# Tuning a minibinder against a SUI1 homolog

The target is the protein translation factor SUI1 homolog from Halobacteria.

Target sequence: MGEDKDISDVSGLPDELGIDEDLGRAEQRLAVRVEERTYGKAMTIVEGFDDSSVDVGDLASTLKSRLATGGTVDEGRIELQGDHRERVGEILRDEGFNVGE

Starting binder: MDKKTLLLIKEAIKIVKKEKKPQEILFNYTDSNGKELLIYADITIDKNGTLFIDAFDIEKKKNYTLEVNKDGTQEVYAKDKEGKELIEEIKKAV

Predicted starting complex, target first:
């Protein structure tokens, strides 16, 4: 019998890690809304993260870079300067997230 | 930018760093073309010590952001020449 049949001999190559990450993104139902602040300043809010892991911080950095706008993570939400509702939705879906309605 | 406005920004930054609470200031800025801009600046700091200064042009509804990391490195988010000019003036208060 060939010996490439027991995957445990190739320890350190767990095929499931990529699948688990994709499932986690697909299971998070994100919401993107715009909030008006003082002087009519618009803020784009991304919320609905159920995992406060490093992923939120990395995602915020990606959004800021792609939108060329400032922003922060506050209380597990991403807050971006300006009204970027449509563009943020596109980026999030491209990244594999489920974005609500 | 005039000295009074720079002192206002410097004082707001000092308070944000000390109290870890957002500061908001409103000031006039005259650009290199002589146009008067009314700027609403929102200044915050995160838990990593990164200072965020968002300068909002109230008339044009445009944001320009300066981020200053704890190590002193800076990131600028300004797409147009006017915003880049304003941010360079704000850097004088940092």
């Amino acid at each position: 019998m060939g010996e490439d049949k027991d995957i445990s001999d190739v320890s350190g190559l767990p095929d499931e890690l990529g699948i688990d990450e994709d499932l986690g993104r697909a299971e998070q139902r994100l919401a993107v809304r715009v909030e008006e602040r003082t002087y009519g300043k618009a803020m784009t809010i991304v919320e609905g993260f159920d995992d406060s892991s490093v992923d939120v911080g990395d995602l915020a950095s990606t959004l800021k870079s792609r939108l060329a706008t400032g922003g922060t993570v506050d209380e597990g939400r991403i807050e971006l300067q300006g009204d970027h509702r449509e563009r943020v939705g596109e980026i999030l879906r491209d990244e594999g997230f489920n974005v609500g309605e | 930018m005039d000295k009074k406005t720079l002192l206002l920004i410097k004082e707001a930054i000092k308070i944000v760093k000390k109290e870890k609470k957002p500061q908001e200031i409103l000031f006039n800025y005259t650009d290199s073309n002589g146009k008067e801009l009314l700027i609403y600046a929102d200044i915050t700091i995160d838990k990593n010590g990164t200072l965020f200064i968002d300068a909002f042009d109230i008339e044009k509804k445009k944001n320009y952001t300066l981020e200053v990391n704890k190590d002193g490195t800076q990131e600028v988010y300004a797409k147009d020449k006017e915003g880049k000019e304003l941010i360079e003036e704000i850097k004088k208060a940092v």

All structures and effects on binding described here come from computer prediction, not laboratory measurement.

## Trial 1: D54L

Checked in silico, D54L looks like a downgrade from the starting binder, our first working design. On binder strand 3, D54 forms a salt bridge with target K41 and rests against target Q81. Leucine keeps only the Q81 contact. Binder T65 gains a hydrogen bond to Q81, apparently too little compensation, so D54 stays.

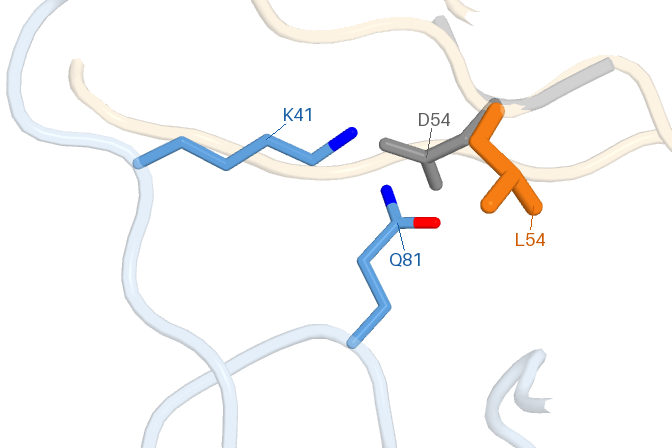
D54L beside target K41 and Q81, with the old side chain gray, the new one orange and target residues blue. Throughout, dashed lines are the polar contacts of just the one model drawn; the text goes by what most predictions agree on, which may be fewer bonds.

## Trial 2: L26K and Y77A

The binder bearing L26K and Y77A is predicted to engage the target far less tightly than the working design. Binder L26 lies against target Y39, while Y77, on strand 5, covers target K64, A68, T69 and G70. The variant cannot be placed reliably. Lost nonpolar packing at either site could be responsible.

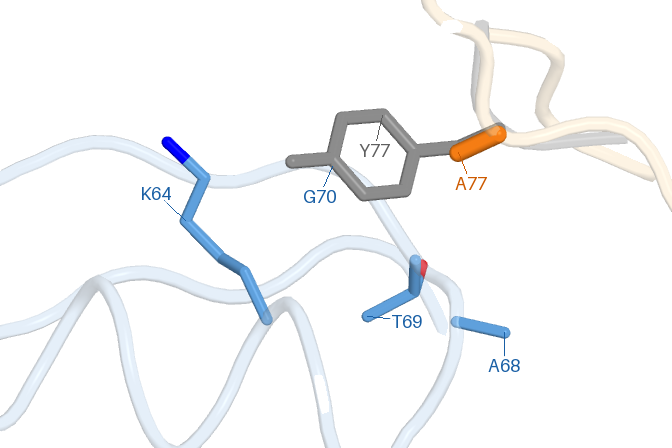
Y77A with target K64, A68, T69 and G70.

## Trial 3: F52D and T65H

Swapped into the working design, F52D and T65H impair predicted binding. Histidine preserves binder T65's contact with target G70, but aspartate gives up F52's packing against target T72 and only grazes G70 and G71. Binder Y77 also loses target G70, suggesting a looser fit along this glycine-rich stretch.

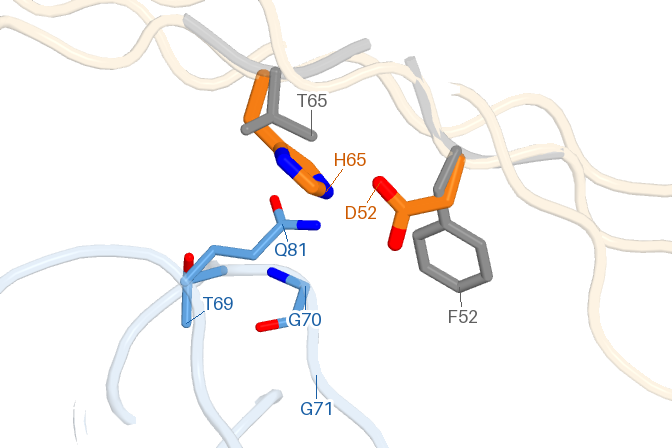
T65H and F52D near target T69, G70, G71 and Q81, with the old binder overlaid on the new pose.

## Trial 4: L26F, T65F and E67D

The variant with L26F, T65F and E67D performs far worse in the model than the working design, and has no dependable pose. The new rings may crowd target Y39 and G70, while the shorter aspartate may struggle to keep binder E67's salt bridge with target K64. These possibilities cannot be separated.

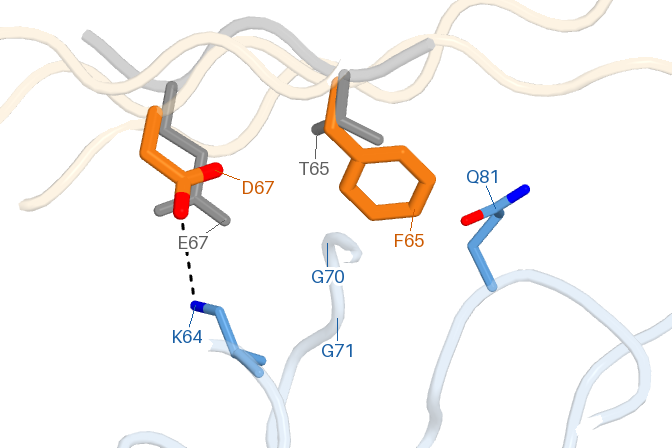
T65F and E67D with target K64, G70, G71 and Q81.

## Trial 5: D42Y and Y77D

If the binder acquires D42Y and Y77D, the complex is expected to be less stable. Binder position 42 trades its salt bridge with target K41 for contact with Q81, and D77 merely brushes target L67 and A68. The binder shifts, and its D54 loses K41 too. A new salt bridge from binder K47 to target D58 seems insufficient to cover the losses.

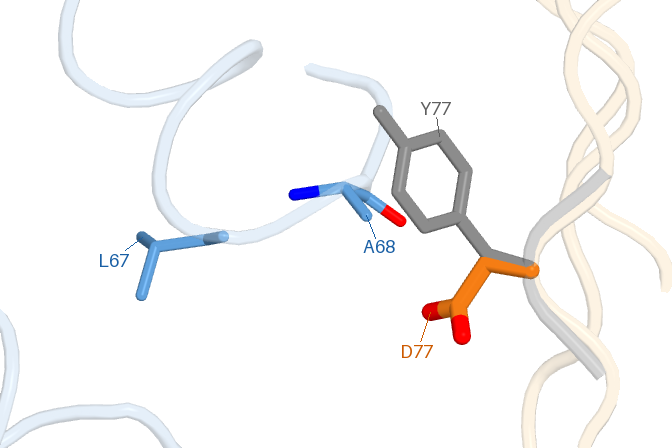
Y77D near target L67 and A68, with the old binder overlaid on the new pose.

## Trial 6: Y40F and Q74F

Checked in silico, Y40F with Q74F looks like a wash, and neither is kept. On binder strand 2, phenylalanine retains tyrosine's contacts with target T38 and Y39, though not K41, suggesting the hydroxyl adds little. Binder position 74 makes no lasting target contact either way.

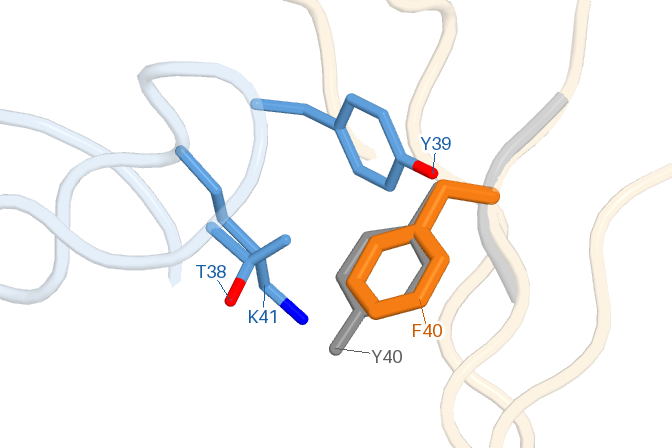
Y40F with target T38, Y39 and K41.

## Trial 7: Y40R and E59P

The binder bearing Y40R and E59P is predicted to hold the target more tightly, and becomes the working design. Arginine keeps target Y39 but loses T38 and K41, while binder D54 gains a hydrogen bond to target Q81. Position 59 has no steady target contact, although proline might stiffen its binder loop. Neither replacement can take sole credit.

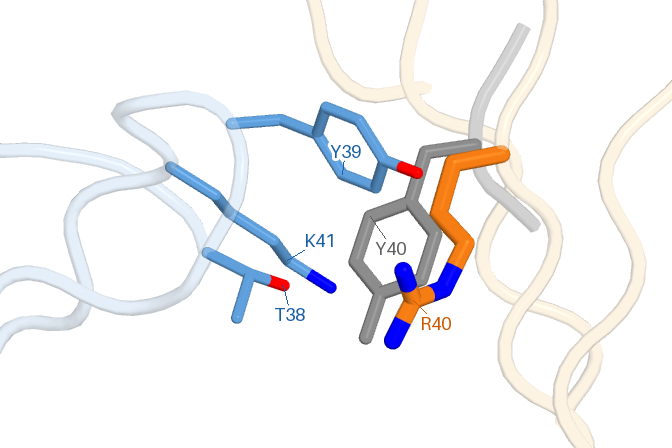
Y40R with target T38, Y39 and K41.

## Trial 8: T30I, E67D and Y77F

Introduced together, T30I, E67D and Y77F sharply impair modelled binding and leave the pose uncertain. Binder T30 has no regular target partner. The other replacements shorten the acid paired with target K64 and strip the hydroxyl from the ring beside it, so this patch may be sensitive even to conservative changes.

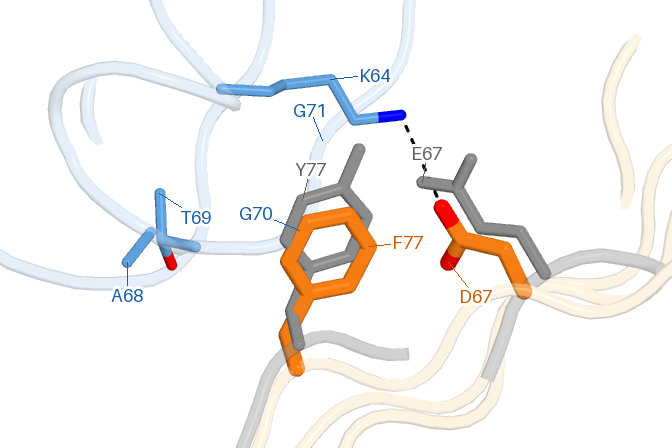
Y77F and E67D with target K64, A68, T69, G70 and G71.

## Trial 9: D42E

The D42E variant performs better in the model, and is carried forward. The contacts do not explain why. Glutamate keeps the charge and adds reach, yet only skims target K41 where aspartate makes a salt bridge. Binder R40 also ends up near K41, putting two positive charges together.

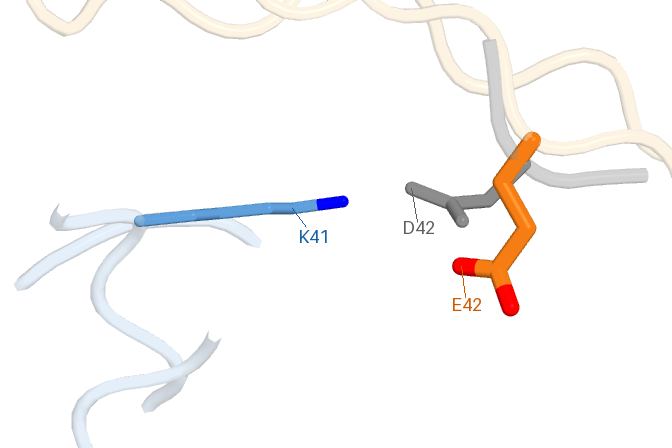
D42E beside target K41.

## Trial 10: R40F and Y77E

With R40F and Y77E, the complex is expected to be much less stable. Binder F40 still meets target Y39, but E77 retains only a glancing touch on target A68. The binder shifts, gaining an E42 salt bridge to target K41 while its F52, N63 and T65 lose their packing partners. Since F40 is tolerated in trial 6, losing Y77's broad ring is the likelier cause.

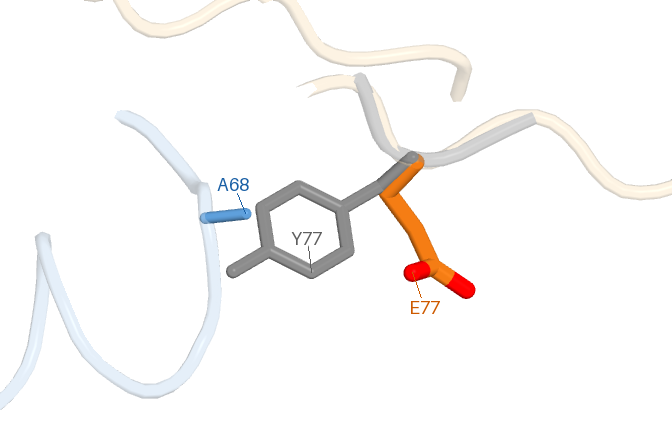
Y77E near target A68, with the old binder overlaid on the new pose.

## Trial 11: D54N

Tested in silico, D54N looks like a major downgrade. Binder D54 packs against target Q81 and hydrogen-bonds to it. Asparagine is similar in size but neutral, so this design may need the charge near target K41. Without a trustworthy pose, that remains an inference.

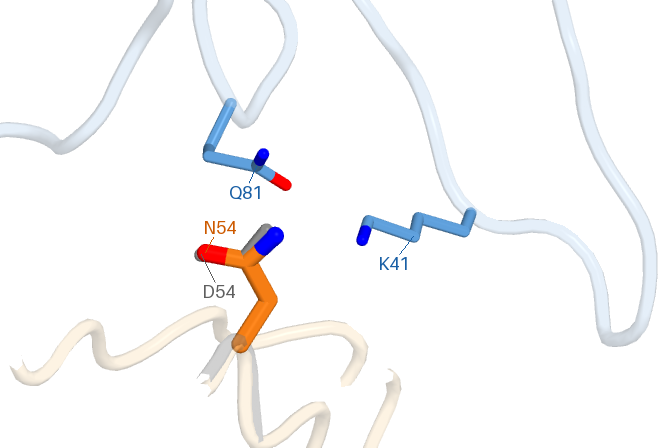
D54N near target K41 and Q81, with the variant overlaid on the earlier pose.

## Trial 12: A41L

The binder bearing A41L is predicted to bind about as tightly as the working design, which keeps its alanine. Neither side chain makes sustained target contact. Strand residues alternate sides, so binder position 41 probably faces away from the surface that positions 40 and 42 present.

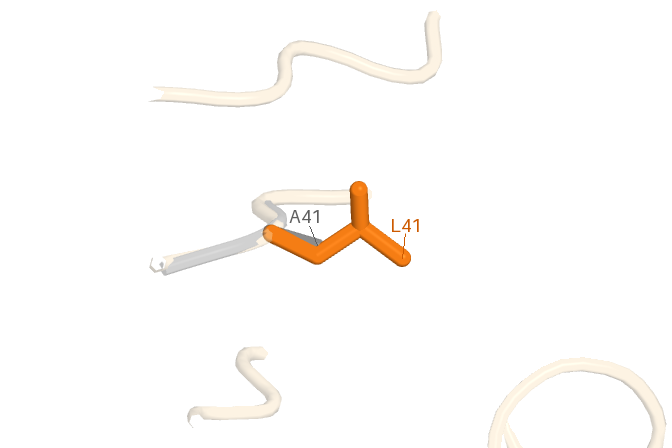
A41L, with no target residue close enough to draw.

## Trial 13: K61L and N63D

Swapped into binder strand 4, K61L and N63D greatly weaken predicted binding, and no convincing pose emerges. In the working design, K61 hydrogen-bonds to the backbone of target Y39, and N63 leans on target Q81. Leucine's side chain cannot donate that bond, though the added charge at 63 could also matter.

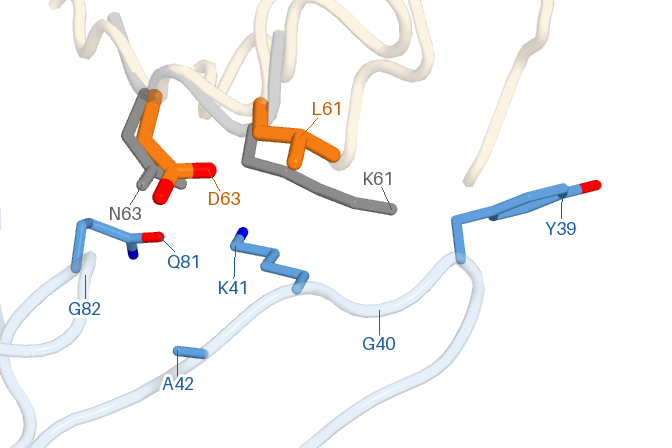
N63D and K61L near target Y39, G40, K41 and Q81, with the variant overlaid on the earlier pose.

## Trial 14: F52H

The F52H variant performs far worse in the model than the working design. Histidine exchanges packing against target T72 for a hydrogen bond to the backbone of G71. Meanwhile, binder K61 loses its bond to target Y39, and binder K79 lets go of target L67 and A68. These scattered losses plausibly outweigh the new bond.

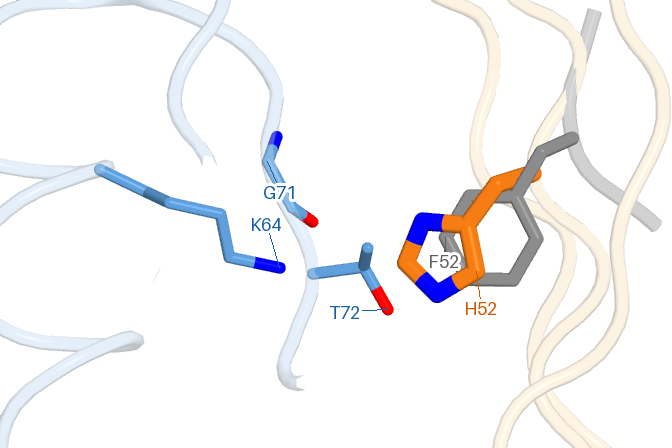
F52H with target K64, G71 and T72.

## Trial 15: K4L, F52H and D54N

If the binder acquires K4L, F52H and D54N, the complex is expected to be far less stable. Binder K4, in helix 1, has no persistent target contact. The variant's placement is unresolved, but the result echoes the separate replacements facing target T72 and Q81.

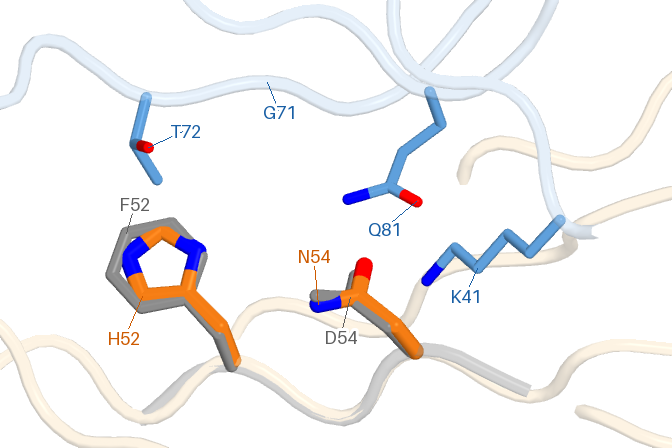
D54N and F52H near target K41, G71, T72 and Q81, with the variant overlaid on the earlier pose.

## Trial 16: R40Y, F52H and D54N

Checked in silico, the combination of R40Y, F52H and D54N looks like an upgrade, and all three enter the working design. Restored Y40 lies against target T38 and Y39, and binder E42 gains a salt bridge with target K41. N54 touches target Q81 without the hydrogen bond, while H52 only grazes target G71 and T72.

Comparison with trial 15 points toward position 40, although position 4 also differs. Removing arginine's positive charge near target K41 may make the acid at binder position 54 dispensable.

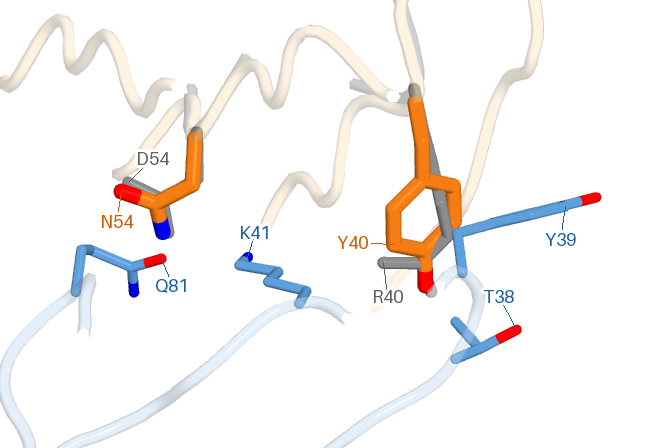
R40Y and D54N with target T38, Y39, K41 and Q81.

## Trial 17: Y40Q and N63Q

The binder bearing Y40Q and N63Q is predicted to bind less tightly than the working design. Both glutamines add hydrogen bonds, Q40 to target K41 and Q63 to the backbone of target A42. However, position 40 loses target T38, and binder F56 loses target G40. That packing may be worth more than polar bonds that compete with water.

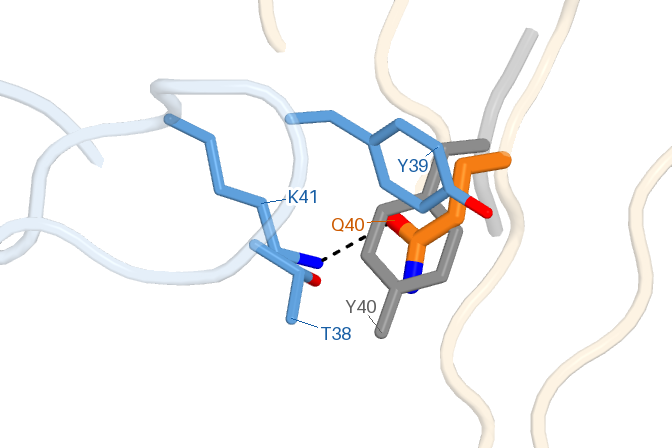
Y40Q with target T38, Y39 and K41.

## Trial 18: Y40V and F56Q

Placed in the working design, Y40V and F56Q severely impair computed binding. Valine keeps only target Y39, while Q56 keeps target K41 but loses Y39 and G40. Binder E24 gains a hydrogen bond to target T38, but binder K61 loses its own to Y39. Removing both rings probably leaves this target turn poorly covered.

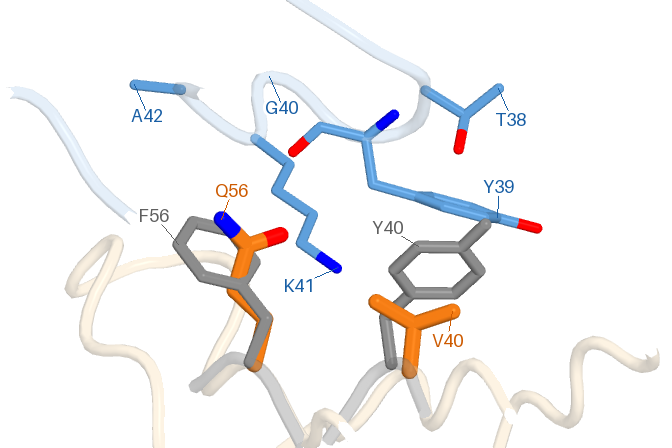
F56Q and Y40V with target T38, Y39, G40, K41 and A42.

## Trial 19: E42R

The E42R variant performs far worse in the model than the working design. It reverses the charge of the binder residue that forms a salt bridge with target K41. Repulsion is the natural explanation, though there is no reliable pose to confirm it.

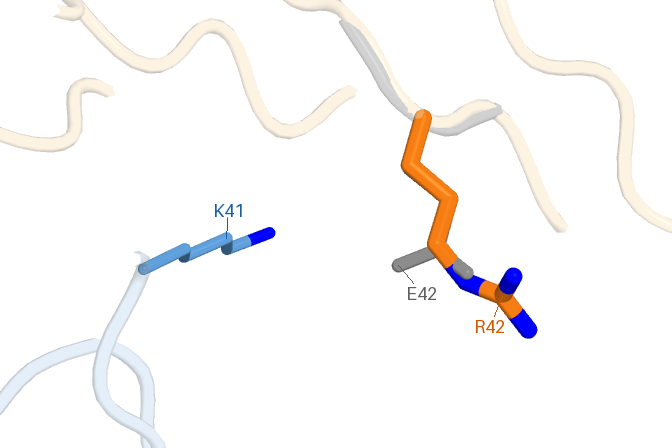
E42R near target K41, with the variant overlaid on the earlier pose.

## What this target wants from a binder

The best design comes from trial 16: MDKKTLLLIKEAIKIVKKEKKPQEILFNYTDSNGKELLIYAEITIDKNGTLHINAFDIPKKKNYTLEVNKDGTQEVYAKDKEGKELIEEIKKAV

It carries D42E, F52H, D54N and E59P, has a confidently modelled interface, and is predicted to bind far better than the starting binder.

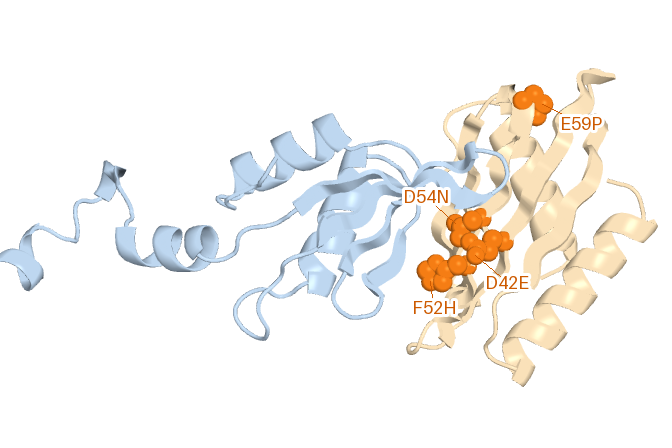
The final complex, with the target pale blue, the binder pale orange and side chains that differ from the start as orange spheres.

Around the target's T38 to K41 turn, the predictions favor nonpolar cover from binder L26, Y40, F56 and I58, plus a hydrogen bond from K61 to the target backbone. Position 40 also accepts phenylalanine or arginine in some combinations. Target K41 is best met by an acid at binder position 42, preferably glutamate, and target Q81 by small polar residues at 54 and 63.

Along target K64 to G70, the favored binder residues are a compact T65, a long acidic E67 and a broad aromatic Y77. Every variant replacing them fares worse, though always alongside other changes.

The predictions argue against a positive charge at binder position 42, stripping the rings at 56 or 77, and trading packing for extra hydrogen bonds. They also favor judging neighbors together: H52 and N54 each hurt alongside binder R40, yet both belong to the best design with Y40.